# Reading a nanobody interface with a Pseudomonas phage tail assembly protein

The starting design is a nanobody whose three binding loops, CDR1 to CDR3, rest against a largely helical surface of a phage tail assembly protein from Pseudomonas.

Target sequence: MTQVTGNNETTPLPSWIVLTDSGAIITLKYPVEINTVKVDKVTMRAPCVRDTRAAAAAANGSPEAHELHLFCSLIEAGRDDLDQMKQRDYRRLQEGYFRLVEEDEL

Starting nanobody: EVQLVESGGGLVQPGRSLTLSCAASGFILIHELPGWYRQAPGKQRELVAAIIFTFTYYADSVKGRFTISRDNAKNSIYLQMNSLRPEDTALYYCAARDLSSGDERYWGQGTQVTVSS

The predicted pose of the binder on its target:
């Protein structure tokens, strides 16, 4: 019903993110082909520790590479699929991930 | 052992600037969700700014005045606070979640920022 923090004016969940039991559904402004299927929504799986460690190992210390490897895994998309995404929608993926992992209840 | 050590707080006049620093040890910040939080007297703690990978978040009350940054070589994050106002007075905390080892949240001890004439 109310926001988790209850009494603050912090940024609410954007209308284009829906949190689910297993992750998030993120609505895109510009439909894109993922695995050869044109979609206007993507499902991002909530990351487990294995997801995070695997992406870090593949990234060789690059934050950009770390993020991209992780997002490919969580959305089950190819590198080229994400590279074709409009930057506005890629930022939506970043916000979605942030909302999935942020637990700011204190 | 995970540690977060803040520094840079102080007493300043309105309109001035401060830079807060947070050095982390025991984990690598690039892989975690580091951020700055603050708690003013009588208020709940709020997230001020966070940085993960290439994404930054700011609370509406500080957008345009505060900037979070990261120095991976020093395993540190910073908060540049410009155009300080009395309502920015709070205890500022560095915090991070260790997403690679069980999602435990770690907090620094806090550094006091007081903005008054």
């Amino acid at each position: 019903m109310t926001q988790v923090t209850g009494n603050n004016e912090t940024t609410p969940l954007p209308s284009w993110i829906v949190l689910t039991d297993s992750g998030a559904i993120i609505t895109l402004k510009y439909p894109v082909e993922i695995n050869t299927v044109k979609v206007d929504k993507v499902t991002m799986r909530a990351p487990c520790v294995r997801d995070t460690r695997a992406a870090a190992a593949a990234a060789n210390g690059s934050p950009e590479a770390h993020e991209l490897h992780l997002f490919c895994s969580l959305i089950e998309a190819g590198r080229d699929d994400l590279d074709q995404m409009k930057q506005r929608d890629y930022r939506r993926l970043q916000e979605g991930y942030f909302r999935l992992v942020e637990e700011d209840e204190l | 052992e995970v540690q977060l050590v803040e520094s840079g707080g102080g007493l300043v006049q309105p309109g001035r600037s401060l830079t807060l620093s947070c050095a982390a040890s025991g984990f690598i910040l690039i892989h975690e969700l580091p951020g700055w939080y603050r708690q003013a007297p009588g208020k709940q703690r709020e997230l001020v700014a966070a940085i993960i990978f290439t994404f930054t978040y700011y609370a509406d009350s500080v957008k345009g005045r505060f900037t979070i940054s990261r120095d991976n070589a020093k395993n540190s994050i910073y908060l540049q606070m410009n155009s300080l106002r009395p309502e920015d007075t709070a205890l500022y905390y560095c915090a991070a979640r260790d997403l690679s080892s069980g999602d435990e949240r770690y907090w620094g001890q806090g550094t006091q920022v007081t903005v008054s004439s």

Every structure and outcome here is a computed prediction, plausible but unmeasured. Residues are numbered sequentially along each chain, with no antibody numbering scheme.

In CDR2, the binder's Phe53 lies against target His66, Glu67, Leu70 and Tyr97, while its Thr54 hydrogen-bonds to target Glu67 and Gln94. Binder Leu33, Phe55 and Tyr57 gather around target Phe98. CDR1 also meets target Ala56, Pro63 and His66, and two CDR3 arginines form salt bridges with target Glu102 and Glu103.

Each design is made from, and compared with, the baseline: the best design so far.

## CDR2 and the target's aromatic residues

I'd call T56W+Y57L a heavy loser for predicted binding. Binder Thr56 has no steady partner, whereas Tyr57 leans on target Phe98. The variant cannot be placed confidently on the target, so its contacts are unknown. Losing the aromatic pairing or adding a bulky tryptophan could each be responsible.

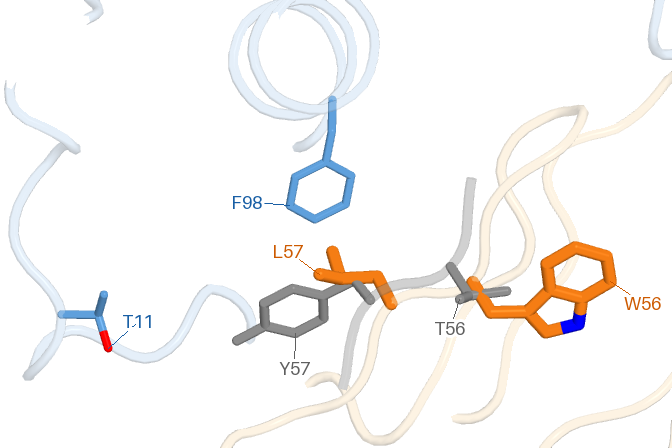
T56W+Y57L beside target Thr11 and Phe98, with old side chains gray, new ones orange and target residues blue. Dashes in these pictures mark polar contacts in a single prediction; the discussion ignores those that don't recur across predictions.

As long as F53Q is included, the binder is expected to underperform the baseline. The original ring covers a patch that includes target Leu70 and Tyr97, and glutamine yields no reliable pose. A polar amide is probably a poor match for that partly hydrophobic surface.

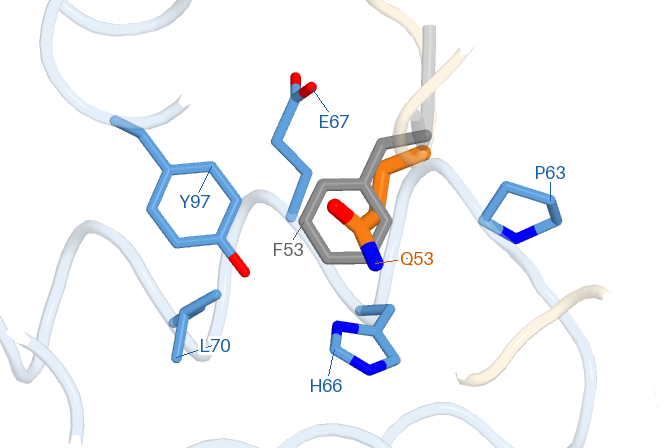
F53Q with target His66, Glu67, Leu70 and Tyr97.

In silico, the F53Y+T54K variant's affinity falls far below the baseline's. Tyrosine adds a hydroxyl to the ring, and a long, charged lysine replaces the threonine bonded to target Glu67 and Gln94. Lysine might seem suited to nearby glutamates, but a salt bridge needs the right geometry. With the pose uncertain and two mutations present, neither can be singled out.

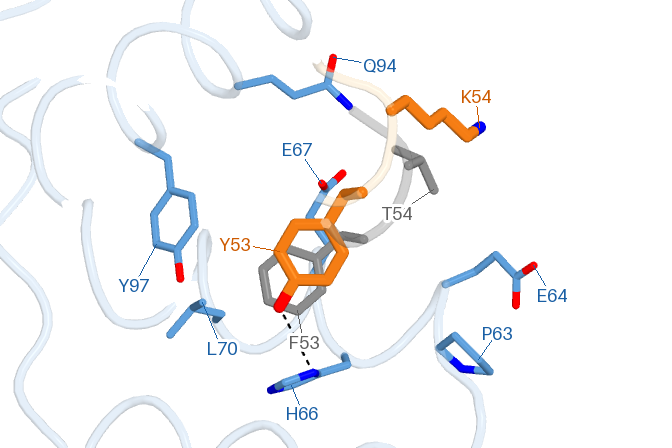
F53Y+T54K with target Glu64, Glu67, Leu70, Gln94 and Tyr97.

## CDR3 near target Val49

Should S101T be adopted, the target is predicted to be held about equally tightly. Binder Ser101 only grazes target Arg53, and threonine brushes both that residue and target Val49. Elsewhere, binder Leu99 gains a backbone hydrogen bond to target Thr52, and binder Asp103 no longer sits close to the like-charged target Glu103. These shifts bring no clear advantage, so the starting design remains the baseline.

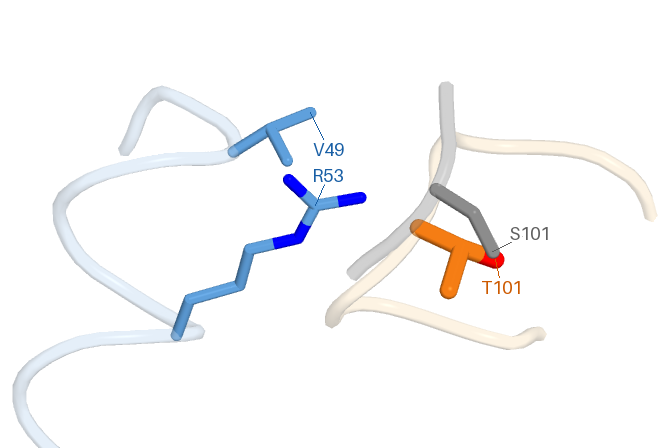
S101T beside target Val49 and Arg53.

I'd expect L99K to be a major setback for binding. Binder Leu99 makes only glancing contact with target Val49, Thr52, Tyr97 and Val101, yet lysine leaves the complex without a convincing arrangement. Those neighbors are largely nonpolar, so the likely cost is drawing a charge out of water with nothing to pair it with.

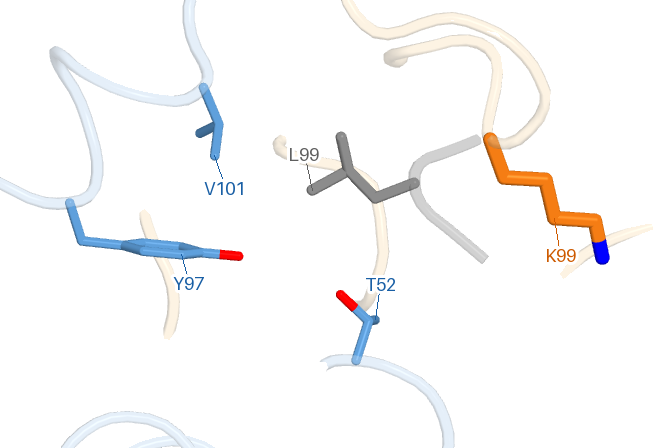
L99K, laid onto the baseline's pose, with target Thr52, Tyr97 and Val101.

## Around target Glu67, Gln94 and Glu103

With T54H included, the binder is predicted to trail the baseline badly. Binder Thr54 fits against target Glu64 while bonding to Glu67 and Gln94. Histidine can also form hydrogen bonds, but its larger ring probably cannot reproduce that geometry, and no dependable pose emerges.

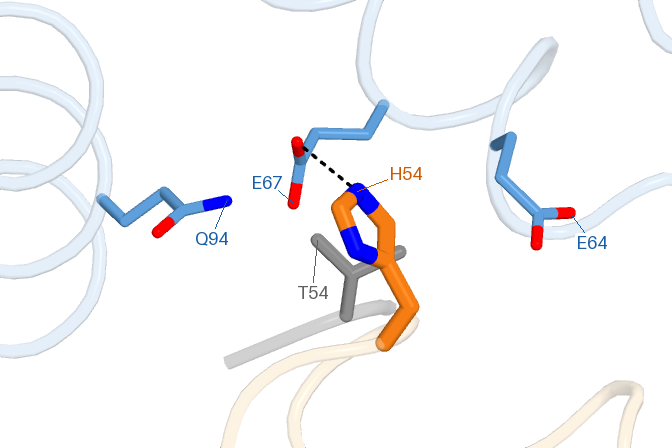
T54H with target Glu64, Glu67 and Gln94.

The computed affinity of T54A+G102V drops steeply from the baseline. Alanine removes the hydroxyl of binder Thr54, while valine restricts the backbone at Gly102, which only skims target Val49. Lost hydrogen bonds are a plausible cause, but the binding mode is unresolved and the glycine may matter too.

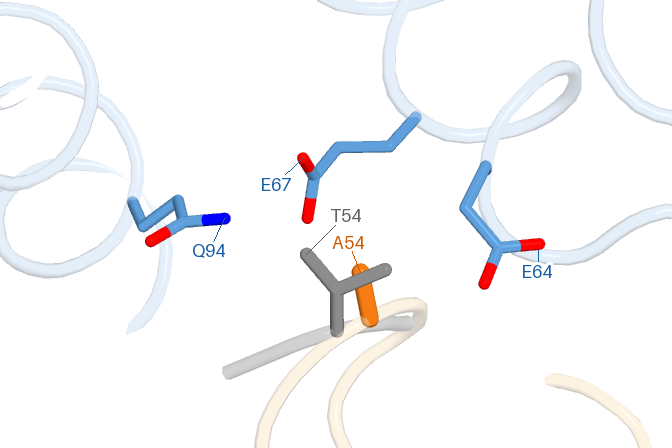
The T54A mutation of this pair, with target Glu64, Glu67 and Gln94.

Should F55W+R97I be adopted, the predicted grip on the target weakens. Binder Phe55 rests on target Gln94, Glu95 and Phe98. Binder Arg97 bonds to the backbone of target Val101 and pairs with target Glu103. Tryptophan may crowd its site, and an isoleucine side chain can make neither polar interaction, though the modelled complex is too uncertain to say which matters.

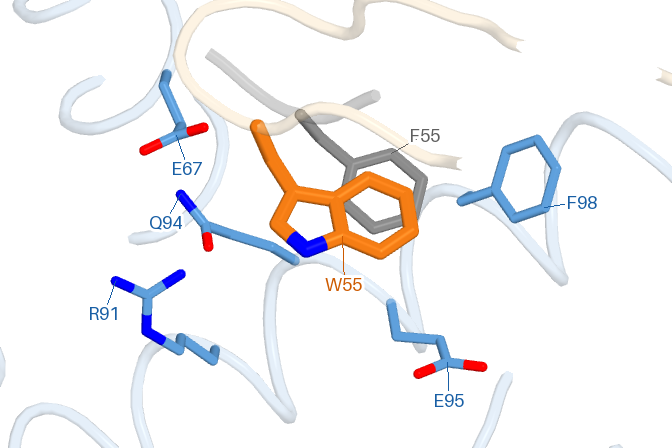
The F55W mutation of this pair, with target Gln94, Glu95 and Phe98.

I'd call T54V+Y57L a loser for modelled binding. Valine keeps threonine's shape but has no hydroxyl to offer target Glu67 and Gln94, and leucine takes a ring away from target Phe98. No trustworthy pose results, and either loss could explain the decline.

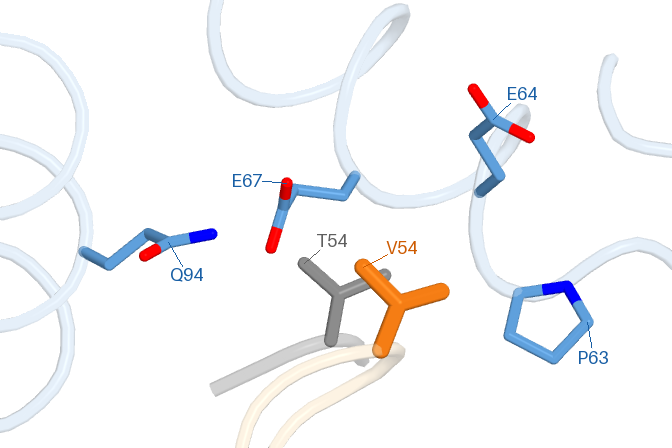
The T54V mutation of this pair, with target Pro63, Glu64, Glu67 and Gln94.

## The surface around target His66 and Tyr97

As long as it carries F53N, the binder is predicted to fall short of the baseline. Asparagine, like glutamine, leaves the pose unsettled. Two single mutations now suggest that the patch around target Leu70 and Tyr97 prefers a nonpolar partner to an amide.

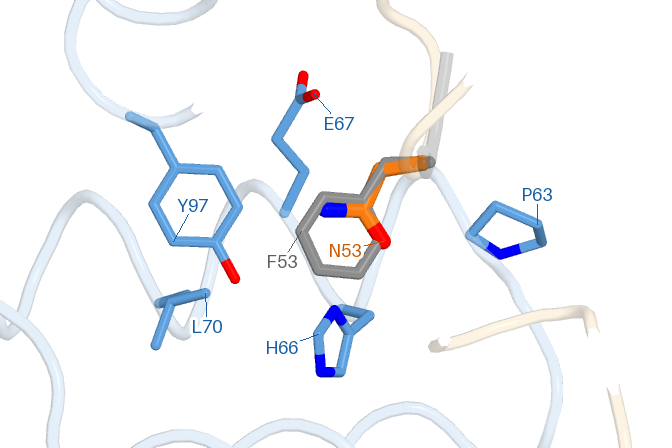
F53N with target His66, Glu67, Leu70 and Tyr97.

In silico, F53N+S101Y loses a great deal of affinity relative to the baseline. Again there is no secure placement. The drop exceeds that of F53N alone, hinting that, in this background, tyrosine is too bulky where binder Ser101 grazed target Arg53.

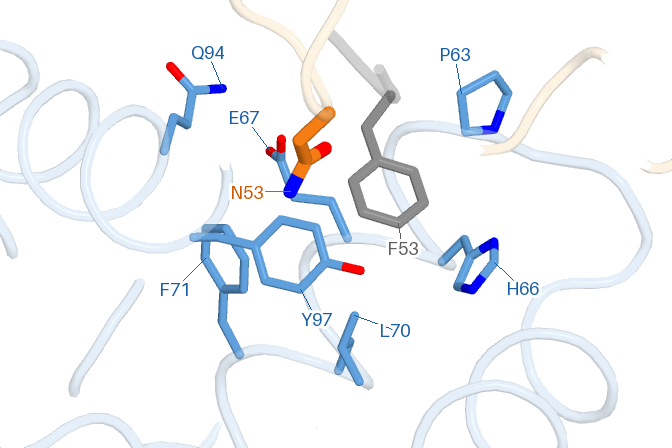
The F53N mutation of this pair, laid onto the baseline's pose, with target His66, Glu67, Leu70 and Tyr97.

Should I52F be adopted, the target is expected to be held more weakly. Binder Ile52 sits against target Tyr97. Phenylalanine is also hydrophobic, so size or shape is the likelier problem, although its own contacts cannot be read with confidence.

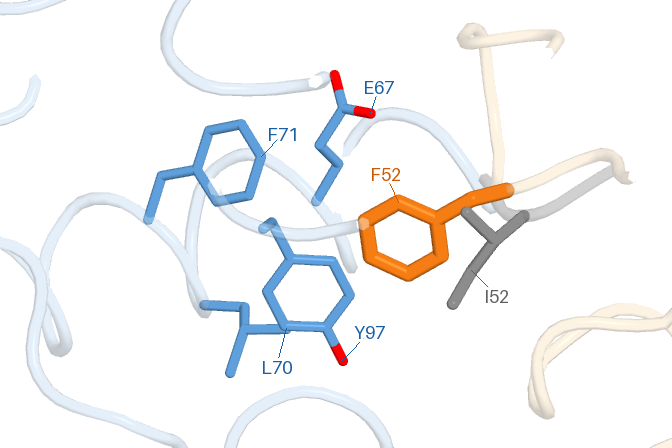
I52F with target Glu67, Leu70, Phe71 and Tyr97.

I'd rate T54H+R97Y a large loss in predicted binding. It alters two polar attachments, binder Thr54 at target Glu67 and Gln94, and binder Arg97 at target Val101 and Glu103, and gives no firm pose. Since T54H alone fares very poorly, this design says little about the tyrosine.

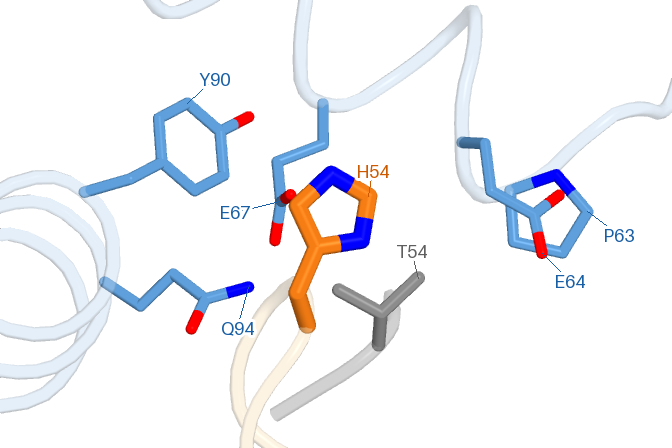
The T54H mutation of this pair, laid onto the baseline's pose, with target Glu64, Glu67 and Gln94.

With H31Y+F53L included, the binder is predicted to outbind the baseline. Binder Tyr31 keeps histidine's packing against target Ala56 and His66, but not its hydrogen bond. Binder Leu53 retains target His66 and Glu67 while giving up Leu70 and Tyr97.

Next door, binder Thr54 gains contact with target Pro63 and a backbone hydrogen bond to target Glu67. Binder Leu47 reaches target Thr10. Target Glu103 loses its salt bridge with binder Arg97, but also its unfavorable proximity to binder Asp103. Perhaps the smaller, still nonpolar leucine lets CDR2 settle closer, though neither mutation is tested alone. Both carry forward into the new baseline.

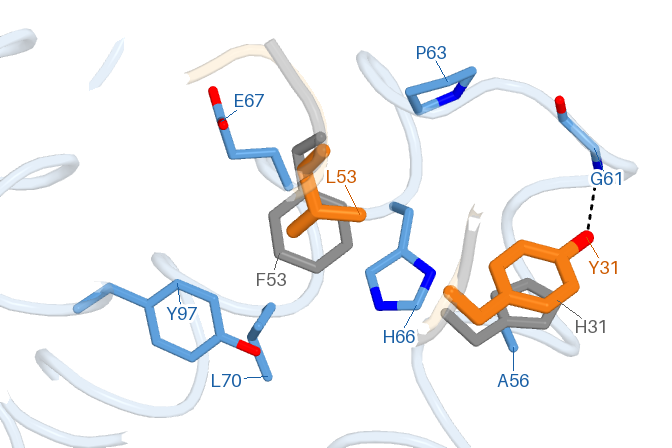
H31Y+F53L with target Ala56, Pro63, His66, Glu67, Leu70 and Tyr97.

## CDR3 along target Thr52 and Arg53

The computed affinity of S100Y+S101T improves on the baseline. Binder Ser100 offers only a backbone hydrogen bond to target Arg53. Tyrosine keeps that bond and lays its side chain against target Thr52, Arg53 and Ala56. Binder Thr101, like the serine before it, just brushes target Val49 and Arg53, and binder Leu99 gains a backbone bond to target Thr52.

S101T alone is neutral in the starting design, which points to the tyrosine's added packing, although the background now differs. Both mutations join the baseline.

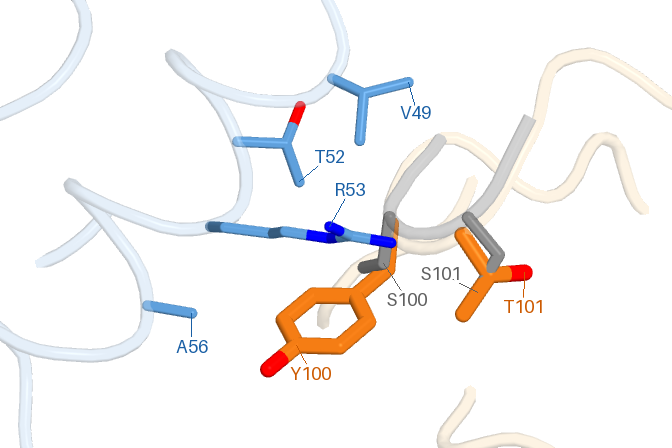
S100Y+S101T with target Val49, Thr52, Arg53 and Ala56.

## The base of CDR1

Should P34T be adopted, the target is predicted to be held more tightly. Neither proline nor threonine at binder position 34 touches the target steadily, so contacts do not explain the gain. Replacing proline frees the backbone and restores its amide hydrogen, which might help position neighboring binder Leu33. The mutation is kept.

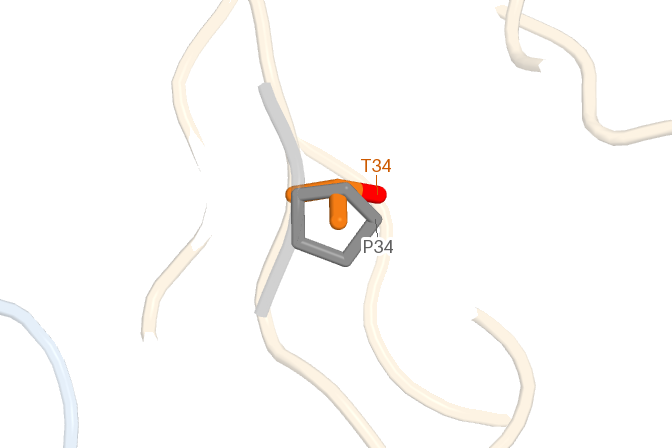
P34T, with no target residue near enough to be drawn.

## The interface as a whole

The best design overall carries H31Y+P34T+F53L+S100Y+S101T and is predicted to bind far better than the start.

Final nanobody: EVQLVESGGGLVQPGRSLTLSCAASGFILIYELTGWYRQAPGKQRELVAAIILTFTYYADSVKGRFTISRDNAKNSIYLQMNSLRPEDTALYYCAARDLYTGDERYWGQGTQVTVSS

Its confidently modelled interface includes the framework: binder Tyr37 and Arg45 meet target Leu106, and binder Leu47 joins the cluster around target Phe98.

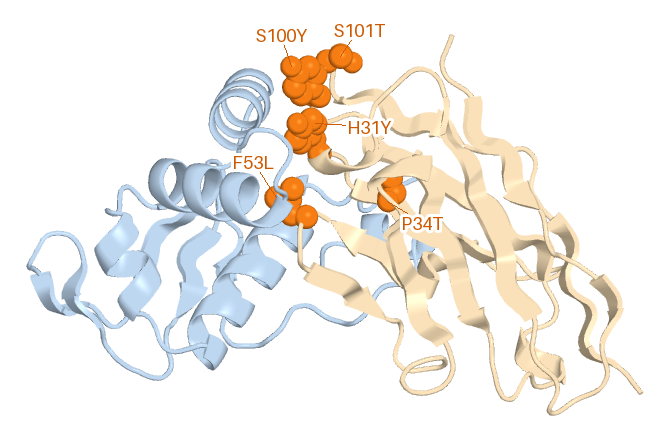
The final complex, with the target pale blue, the binder pale orange and side chains that differ from the start as orange spheres.

The predictions favor a binder built around a closely fitting CDR2. Its position 54 suits threonine, small and able to hydrogen-bond to target Glu67 and Gln94; every design replacing it fares worse. Position 53 suits a nonpolar side chain, with leucine alongside Tyr31 the best combination tried, and position 52 prefers isoleucine to phenylalanine. Binder Phe55 and Tyr57 against target Phe98, and binder Arg97 at the target backbone, look worth keeping, though they are changed only in double mutants.

Elsewhere on the binder, the predictions favor leucine at 99, tyrosine at 100 paired with a small threonine at 101, and threonine over proline at 34. They argue against amides at 53, bulky side chains at 52 or 54, and a positive charge at 99, however light that residue's original contacts appear.